Researcher: The target is adenine phosphoribosyltransferase from Calicophoron daubneyi: MSTDQCTSETSGSTGVQNGENNDQIAQINAAVGIVPDFPKPGIQFRDIFGIFKDPLVTQNLIDELMLLISKNVLSTNSKIDAVLGLDARGFLLGPVLALNLKCAFVPIRKVGKLPGNCFSTSYDLEYGSATVEIQADGLRQGDQVIIFDDVLATGGTVRAATDLVRKCGANPMAAIFIIELNELEGRKKIESADVSVHSLIKY

The starting binder is a nanobody, numbered sequentially along its chain: QVQLQESGGGLVQPGGSLRLSCAASGSSISNVFIGWYRQAPGKQREPVAISDVFGNPYYAEPVKGRFTISRDNAQNKVYLQMNSLKPEDTAVYYCWLNNQPQGIPSWGQGTQVTVSS

Predicted complex (target, then binder):
């Protein structure tokens, strides 16, 4: 995937605004780099790779994501059959979450990068379109799934992923993110498809 | 149909300790998510300490280092040892489990913990 952050024009200085416990979130947030003008001028890229340089911060992130999923998904009458990770940064922790949830991990990739028979769907970009795919046997009809990625920006890729899950006959219950960029309103795009959105850090 | 019964709540002074216990009946806890949520007045119910299906613990930041979750799978019980209690820990504490992959959550009735002088 290209970066979903390519349209961000908002300063990253707002920080965490909710009233939840902030010490672990603050450590995670402090490890996120901000790289201006990447990959294009005007983009303020949120670089999560700094988190993985410190195994204690990485463990704190996993703990927080597991608690977020427990609160918003497992606490209800919902099963989780799979975690879907979006190409490529959703693959970094997606399998860890799936392992800890005792469910499958299924990648969603740009067209042409998965072997075997795939379902695909396209979504619009500013210029042209992008296509994502899932292996046709990756999900079963009736599977209840969550979608994971590192950053929610405009929500285009995640919205396409929800459509792809439904094309497989499965149900996307929720989308889980480390970072949400509020000004890009990606949450609304995903929620309009009846998929709840949960994020640890909102800017 | 798993049934959960909490015990061990009560009134304690700041800095004190309590140990909550949850007895499960109707099914084994060996392969479930199990743990503790709490709800303070006027607040959302929040996870406090969760043990995943492999027994790995996850702690909410306000309790990390002070609370310890443990399982006794043979006795079908889960515990929450709460040390260095603060007034902010005052809440109703709920035992909870989810039996992945079936995904059917069960909740206890709750036990009150009050931390005040």
């Amino acid at each position: 995937m290209s970066t979903d952050q390519c349209t961000s024009e908002t300063s990253g200085s707002t920080g965490v605004q909710n009233g939840e416990n902030n010490d672990q979130i603050a450590q995670i947030n402090a490890a996120v780099g901000i790289v201006p003008d990447f990959p294009k001028p005007g983009i303020q890229f949120r670089d999560i790779f700094g988190i993985f340089k410190d195994p204690l911060v990485t463990q704190n992130l996993i703990d927080e994501l597991m608690l977020l999923i427990s609160k918003n998904v497992l606490s209800t009458n919902s099963k989780i059959d799979a975690v879907l990770g979006l190409d490529a940064r959703g693959f970094l922790l997606g399998p860890v979450l799936a392992l800890n949830l005792k469910c499958a991990f299924v990648p969603i990739r740009k067209v042409g990068k998965l072997p075997g028979n795939c379902f695909s769907t396209s979504y619009d970009l500013e210029y042209g379109s992008a296509t994502v795919e899932i292996q046709a046997d990756g999900l079963r009809q009736g599977d209840q799934v969550i979608i994971f990625d590192d950053v929610l920006a405009t929500g285009g890729t995640v919205r396409a992923a929800t459509d792809l899950v439904r094309k497989c006959g499965a149900n996307p219950m929720a989308a889980i993110f480390i970072i949400e960029l509020n000004e890009l309103e990606g949450r609304k795009k995903i929620e309009s498809a009846d998929v709840s959105v949960h994020s640890l850090i909102k800017y | 149909q798993v049934q959960l019964q909490e015990s061990g709540g009560g009134l304690v002074q700041p800095g004190g300790s309590l140990r909550l216990s949850c007895a499960a009946s109707g099914s084994s806890i060996s392969n479930v998510f199990i743990g503790w949520y709490r709800q303070a007045p006027g607040k959302q119910r929040e996870p406090v300490a969760i043990s995943d299906v492999f027994g790995n613990p996850y702690y909410a930041e306000p309790v990390k280092g002070r609370f310890t979750i443990s399982r006794d799978n043979a006795q079908n019980k889960v515990y929450l040892q709460m040390n260095s209690l603060k007034p902010e820990d005052t809440a109703v504490y709920y035992c909870w489990l989810n039996n992945q992959p079936q995904g059917i959550p069960s909740w206890g009735q709750g036990t009150q913990v009050t931390v005040s002088s």

Modeller: None of these binders has been made or tested; their structures and binding effects are predictions.

Researcher: Give me a call on Y58->T with Y59->H in the binder's CDR2: keep, cut, or indifferent?

Modeller: Cut; predicted binding worsens. Y58 lies against the target's helical D63, M66 and L67 and hydrogen-bonds to its N100. The shorter threonine reaches neither M66 nor N100. Position 59 only grazes the target either way, so 58 is the likelier cause, though the changes aren't separated.

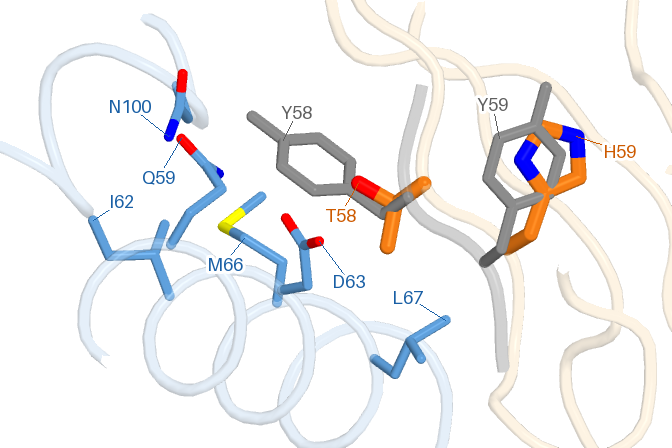
Y58->T and Y59->H near target D63, M66, L67 and N100, with old side chains gray, new ones orange and target residues blue. The close-ups each come from a single predicted structure, whose polar contacts are dashed; the discussion ignores those that don't recur across predictions.

Researcher: If we swap in P105->N in CDR3, does the binder hold on any differently?

Modeller: Yes, it is predicted to hold on better. Proline rests against target S75, T76 and N77 but cannot donate a hydrogen bond. Asparagine bonds to the backbone of target L74 and S75, probably suiting the exposed carbonyls at a helix end. This becomes the best design so far.

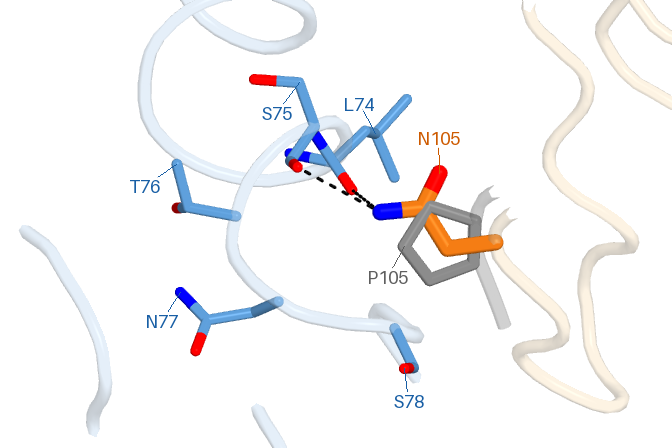
P105->N beside target L74, S75, T76 and N77.

Researcher: Can you tell me whether Y58->F damages the interface?

Modeller: Yes, binding is expected to suffer. Phenylalanine keeps the ring against target D63 and M66, but loses contact with L67 and, lacking a hydroxyl, the hydrogen bond to target N100. That polar link seems to matter in this design, and Y58 stays.

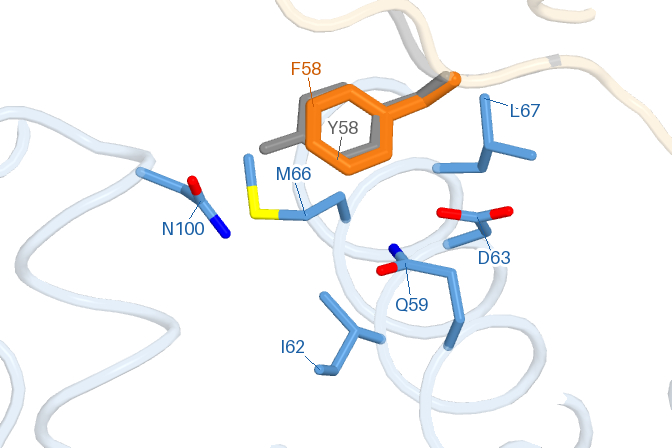
Y58->F near target D63, M66, L67 and N100.

Researcher: Suppose Y58->F comes with G103->K in CDR3. What happens to binding?

Modeller: Predicted binding decreases sharply. The bond to target N100 disappears again, and position 103 trades a backbone hydrogen bond to target S78 for contact with K79. The drop is larger than with Y58->F alone, suggesting that lysine adds a cost in this setting.

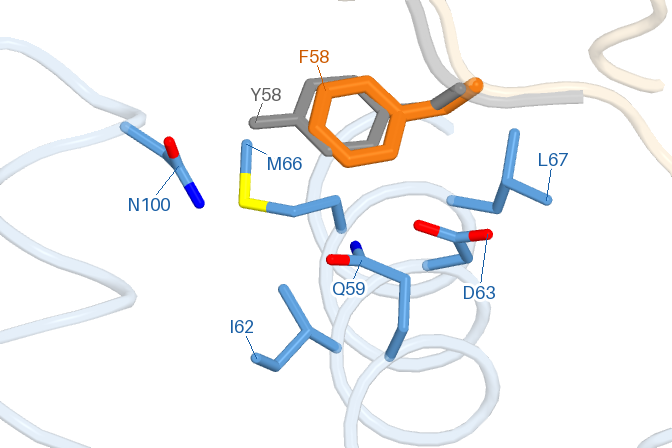
The Y58->F change of this pair, near target D63, M66, L67 and N100.

Researcher: What's the verdict on N31->L with F33->W in CDR1?

Modeller: Unfavourable, with much weaker predicted binding. N31 only brushes target K102, and leucine finds no lasting partner. Tryptophan meets the same hydrophobic target residues as phenylalanine: M66, L74 and L101. Binder Q100 even gains a hydrogen bond, so the contacts don't explain the drop.

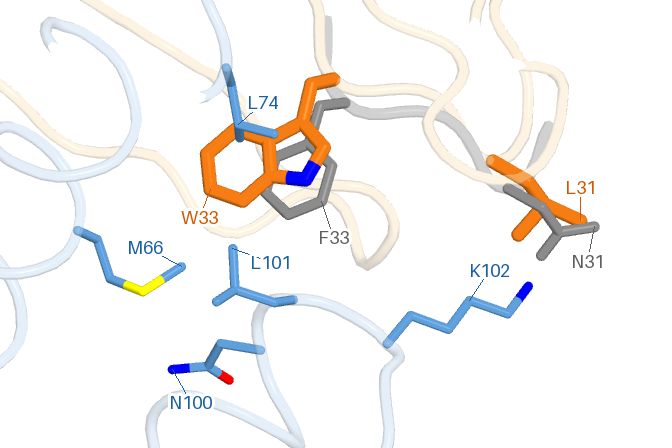
F33->W and N31->L near target M66, L74, L101 and K102.

Researcher: Does W96->V with Q100->N in CDR3 leave binding unchanged?

Modeller: No, computed binding goes far down, and the binder can't be placed reliably on the target. Beforehand, W96 rests on target L74, while Q100 hydrogen-bonds to the backbone of target S78 and I80. Shortening both side chains may remove too much support from CDR3.

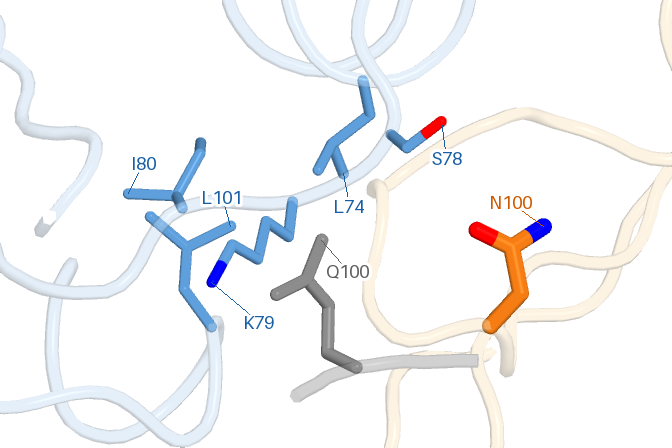
Q100->N overlaid on the earlier design's pose, near target L74, S78, K79 and I80.

Researcher: Keep, cut, or indifferent on F54->L with Y58->Q in CDR2?

Modeller: Cut; modelled binding worsens. Position 54 moves from target L99 to N100. Glutamine at 58 still meets the target helix but makes no bond to N100. In the binder's framework, Y37 loses its hydrogen bond to target S70, and K64 its salt bridge to target D63. Removing both rings may alter how the binder sits.

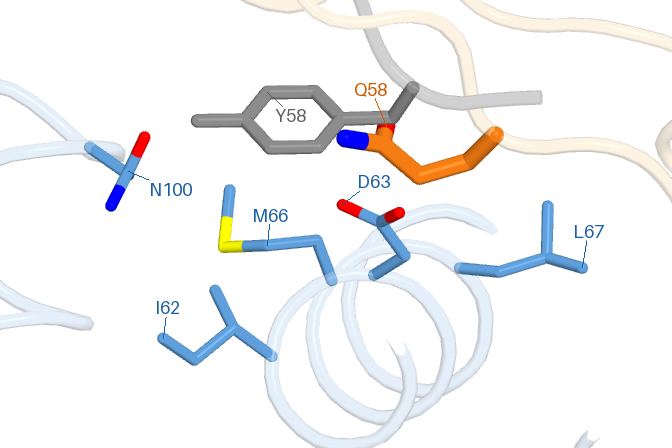
Y58->Q beside target D63, M66, L67 and N100.

Researcher: With D52->N and F54->Y in CDR2, does the binder hold on any differently?

Modeller: Yes, its predicted hold improves. D52 hardly reaches target N100, whereas asparagine hydrogen-bonds to both its side chain and its backbone, plausibly because an amide can donate where a carboxylate cannot. Y54 bonds to the backbone of target L99 and leans on K102. Either change could be responsible, and both join N105 in the best design so far.

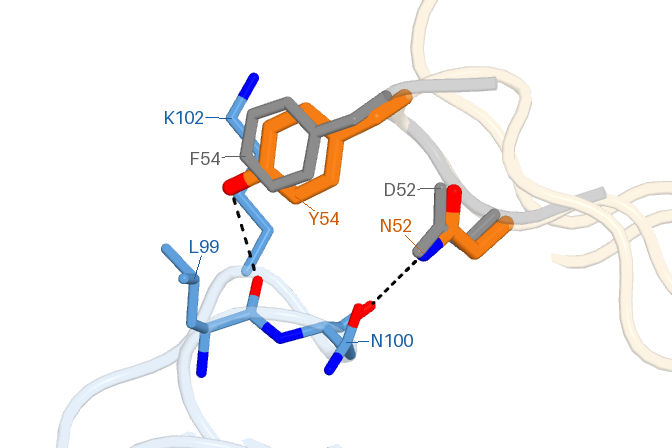
F54->Y and D52->N beside target L99, N100 and K102.

Researcher: Would W96->M with I104->N in CDR3 damage the interface?

Modeller: Yes, predicted binding suffers. Tryptophan's broad ring covers target L74 and S75, which methionine only skims, and binder E46 loses its salt bridge to target K71. Position 104 is peripheral before and after, making the lost ring the more plausible cause.

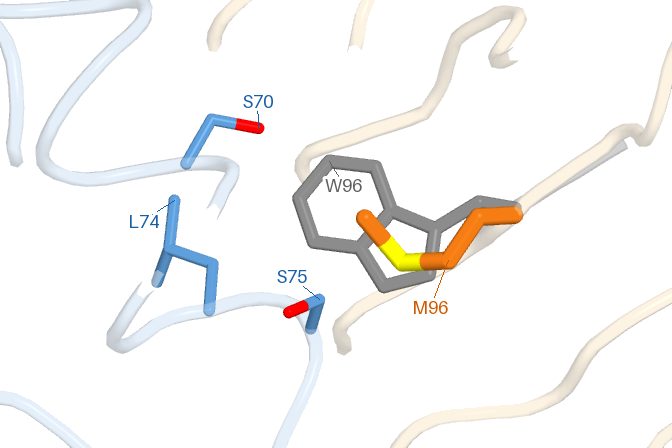
W96->M near target S70, L74 and S75.

Researcher: What happens to binding with W96->G and I104->Y?

Modeller: It decreases greatly in the prediction, with no dependable bound arrangement to inspect. Glycine leaves no side chain to cover target L74 and S75, and tyrosine at the outlying position 104 apparently can't compensate.

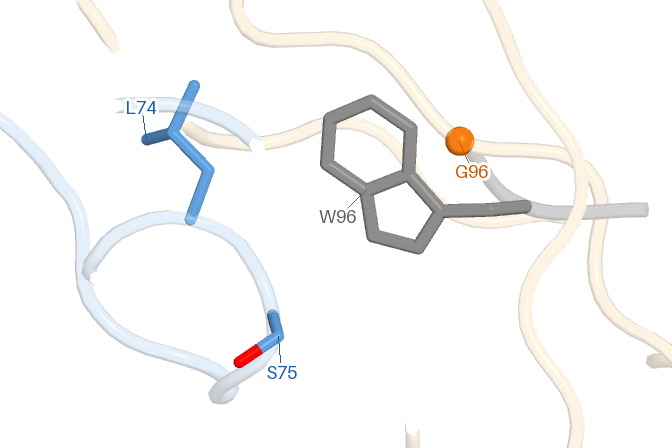
W96->G beside target L74 and S75.

Researcher: What's the verdict on Y58->F together with N105->S?

Modeller: Favourable: predicted binding improves. S105 keeps a hydrogen bond to the backbone of target L74, loses the one to S75, and bonds through its own backbone to target N77. F58 rests on target D63, M66 and N100. Binder I50 now meets target L67, and G103 pairs backbones with target S78.

Y58->F alone is unfavourable in the earlier design, but N52 now bonds to target N100, perhaps making the hydroxyl dispensable. Alternatively, serine may outweigh its loss. Both changes carry forward.

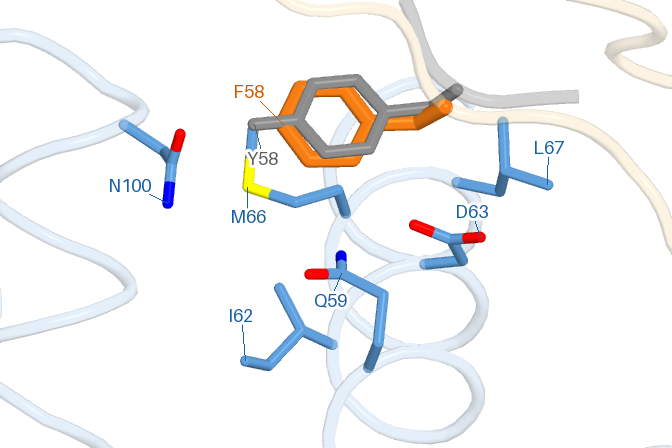
Y58->F among target D63, M66, L67 and N100.

Researcher: Does W96->Q with Q100->N leave binding unchanged?

Modeller: No, modelled binding goes down. Q96 hydrogen-bonds to the backbone of target L74 but gives up the ring's packing. The binder's new N100 bonds to the target backbone at I80 and L101, instead of S78 and I80, while binder Y37 and S105 each lose a bond. The new polar contacts seem not to repay those losses.

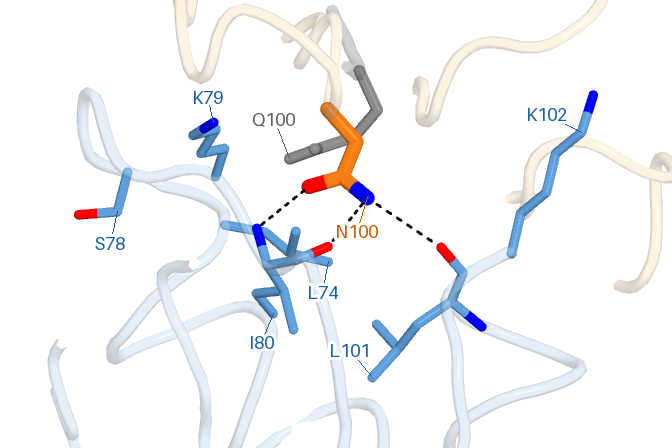
Q100->N near target S78, K79, I80 and L101.

Researcher: Give me a call on Q102->R with G103->K in CDR3: keep, cut, or indifferent?

Modeller: Indifferent; predicted binding is about flat. Q102 scarcely meets target K79, and arginine has no stable contact. K103 exchanges the backbone bond to target S78 for packing against S78 and K79, while binder N98 gains a bond to the backbone of target T76. These may cancel, so lysine's earlier cost appears to depend on context. Neither change is kept.

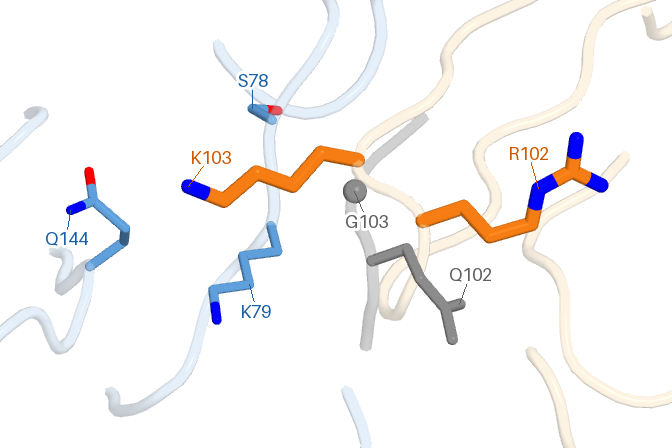
G103->K and Q102->R near target S78, K79 and Q144.

Researcher: If we swap in F58->V and Y59->F, does the hold differ?

Modeller: Yes, it is predicted to loosen. Valine touches target D63 and L67 but misses M66 and N100, and binder Y37 and I50 lose contacts along the target helix. Position 59 remains marginal, which suggests that 58 needs the reach of a ring.

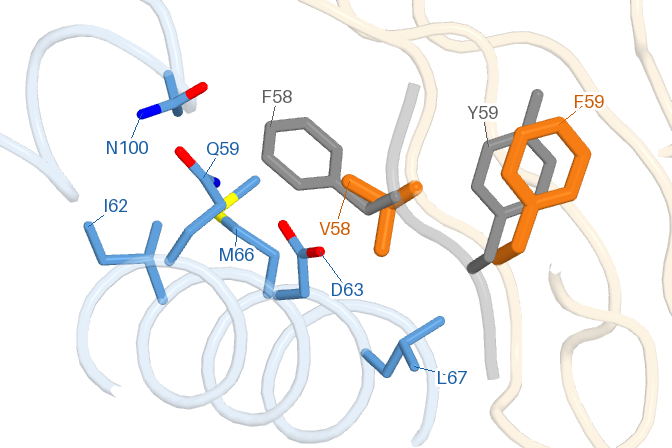
F58->V and Y59->F near target D63, M66, L67 and N100.

Researcher: Can you tell me whether V53->P in CDR2 damages the interface?

Modeller: Yes, computed binding suffers badly. Valine's contact with target K102 vanishes, and neighbouring binder N52 loses its bond to the backbone of target N100. Proline restricts the backbone and lacks an amide hydrogen, so it probably distorts the loop.

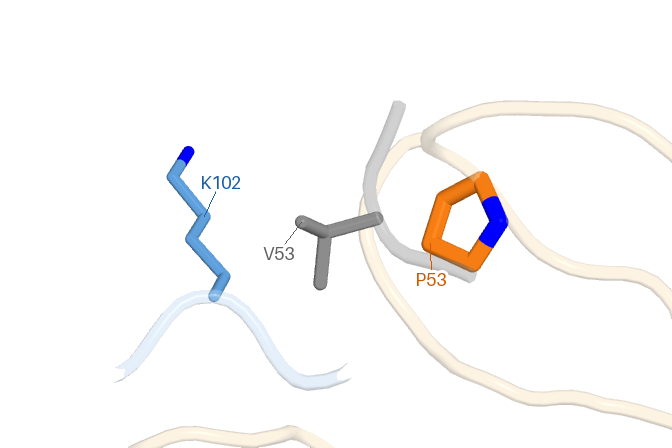
V53->P beside target K102.

Researcher: Suppose we introduce P57->F and Y59->H in CDR2. What happens to binding?

Modeller: Predicted binding stays roughly put. Both positions remain at the fringe, 57 near target D63 and 59 near D63 and L67. Binder N56 and E61 gain hydrogen bonds while binder K64 loses one, with little apparent net effect. The best design so far stands.

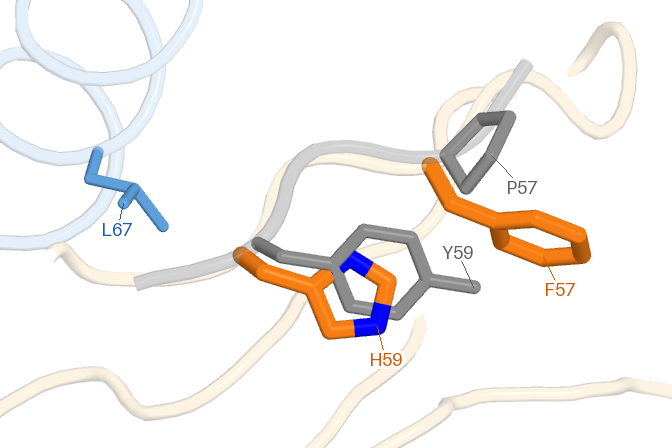
Y59->H and P57->F near target L67.

Researcher: What's the verdict on N52->S?

Modeller: Unfavourable, with far weaker predicted binding. Serine loses the bonds to the side chain and backbone of target N100, presumably because it is too short, and binder I50 leaves target L67. As a lone change, this shows how much the design depends on N52.

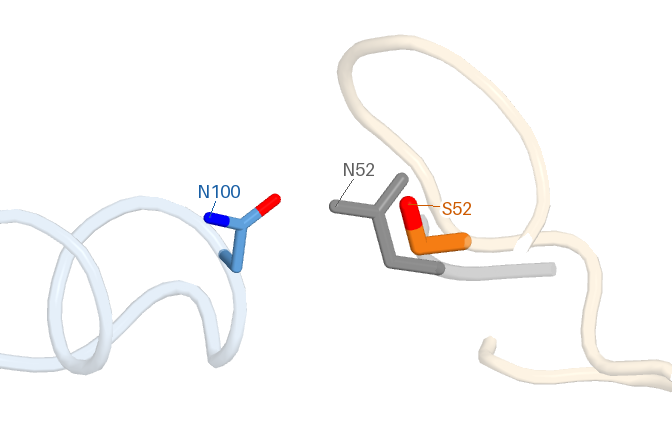
N52->S beside target N100.

Researcher: Does N52->H with Y59->T leave binding unchanged?

Modeller: No, predicted binding goes down steeply. Histidine still hydrogen-bonds to the side chain of target N100 but misses its backbone, and binder F58 loses contact with that residue. T59 only grazes target L67. The bulkier histidine probably can't reproduce the amide's geometry, although threonine may contribute.

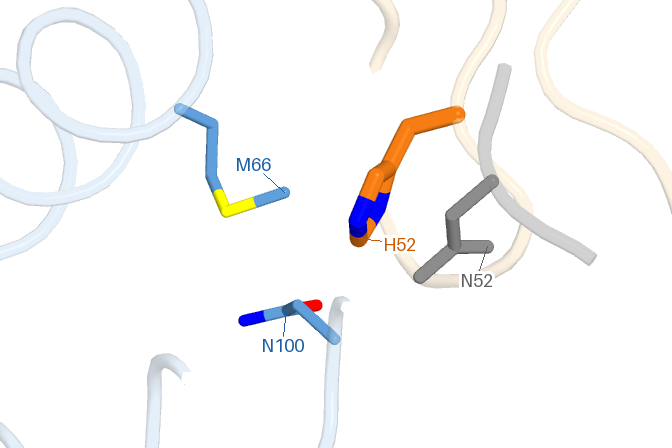
N52->H near target M66 and N100.

Researcher: Which design is best overall?

Modeller: The one carrying D52->N, F54->Y, Y58->F and P105->S, which has a confidently modelled interface and is predicted to bind far better than the start: QVQLQESGGGLVQPGGSLRLSCAASGSSISNVFIGWYRQAPGKQREPVAISNVYGNPFYAEPVKGRFTISRDNAQNKVYLQMNSLKPEDTAVYYCWLNNQPQGISSWGQGTQVTVSS

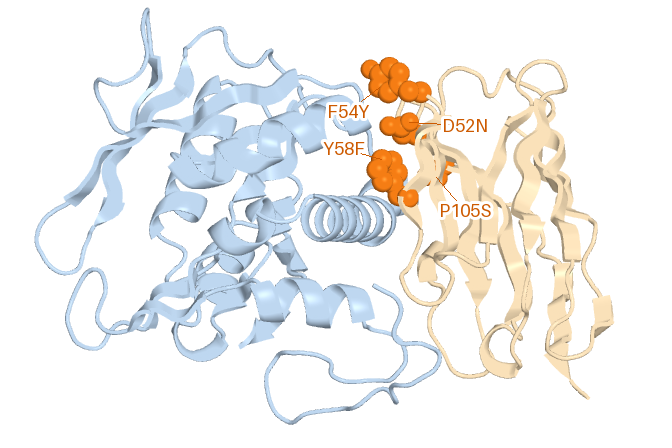
The whole final complex, with the target pale blue, the binder pale orange and side chains that differ from the start as orange spheres.

Researcher: What does this target want from a binder?

Modeller: The predictions favour rings against its helical surface and small polar side chains that reach its exposed backbone. In CDR2, that means asparagine at 52 for target N100, valine at 53 and tyrosine at 54 against target K102, and an aromatic at 58 over target D63 and M66. Tyrosine is preferred at 58 in the earlier setting; phenylalanine works alongside N52, Y54 and S105.

In CDR3, they favour tryptophan at 96 on target L74 and S75, glutamine at 100 for the backbone of target S78 and I80, and asparagine or serine at 105 by the helix end. Support for 54, 96 and 100 comes only from paired changes. Binder F33 covers target L74 and L101, and the unvaried framework adds hydrogen bonds from Y37 and salt bridges from E46 and K64 to target K71 and D63.

They argue against proline at 53, replacing N52, removing the ring at 58 or 96, and combining L31 with W33. Changes at the binder's peripheral positions 57, 59, 102 and 104 bring no predicted gain in these combinations.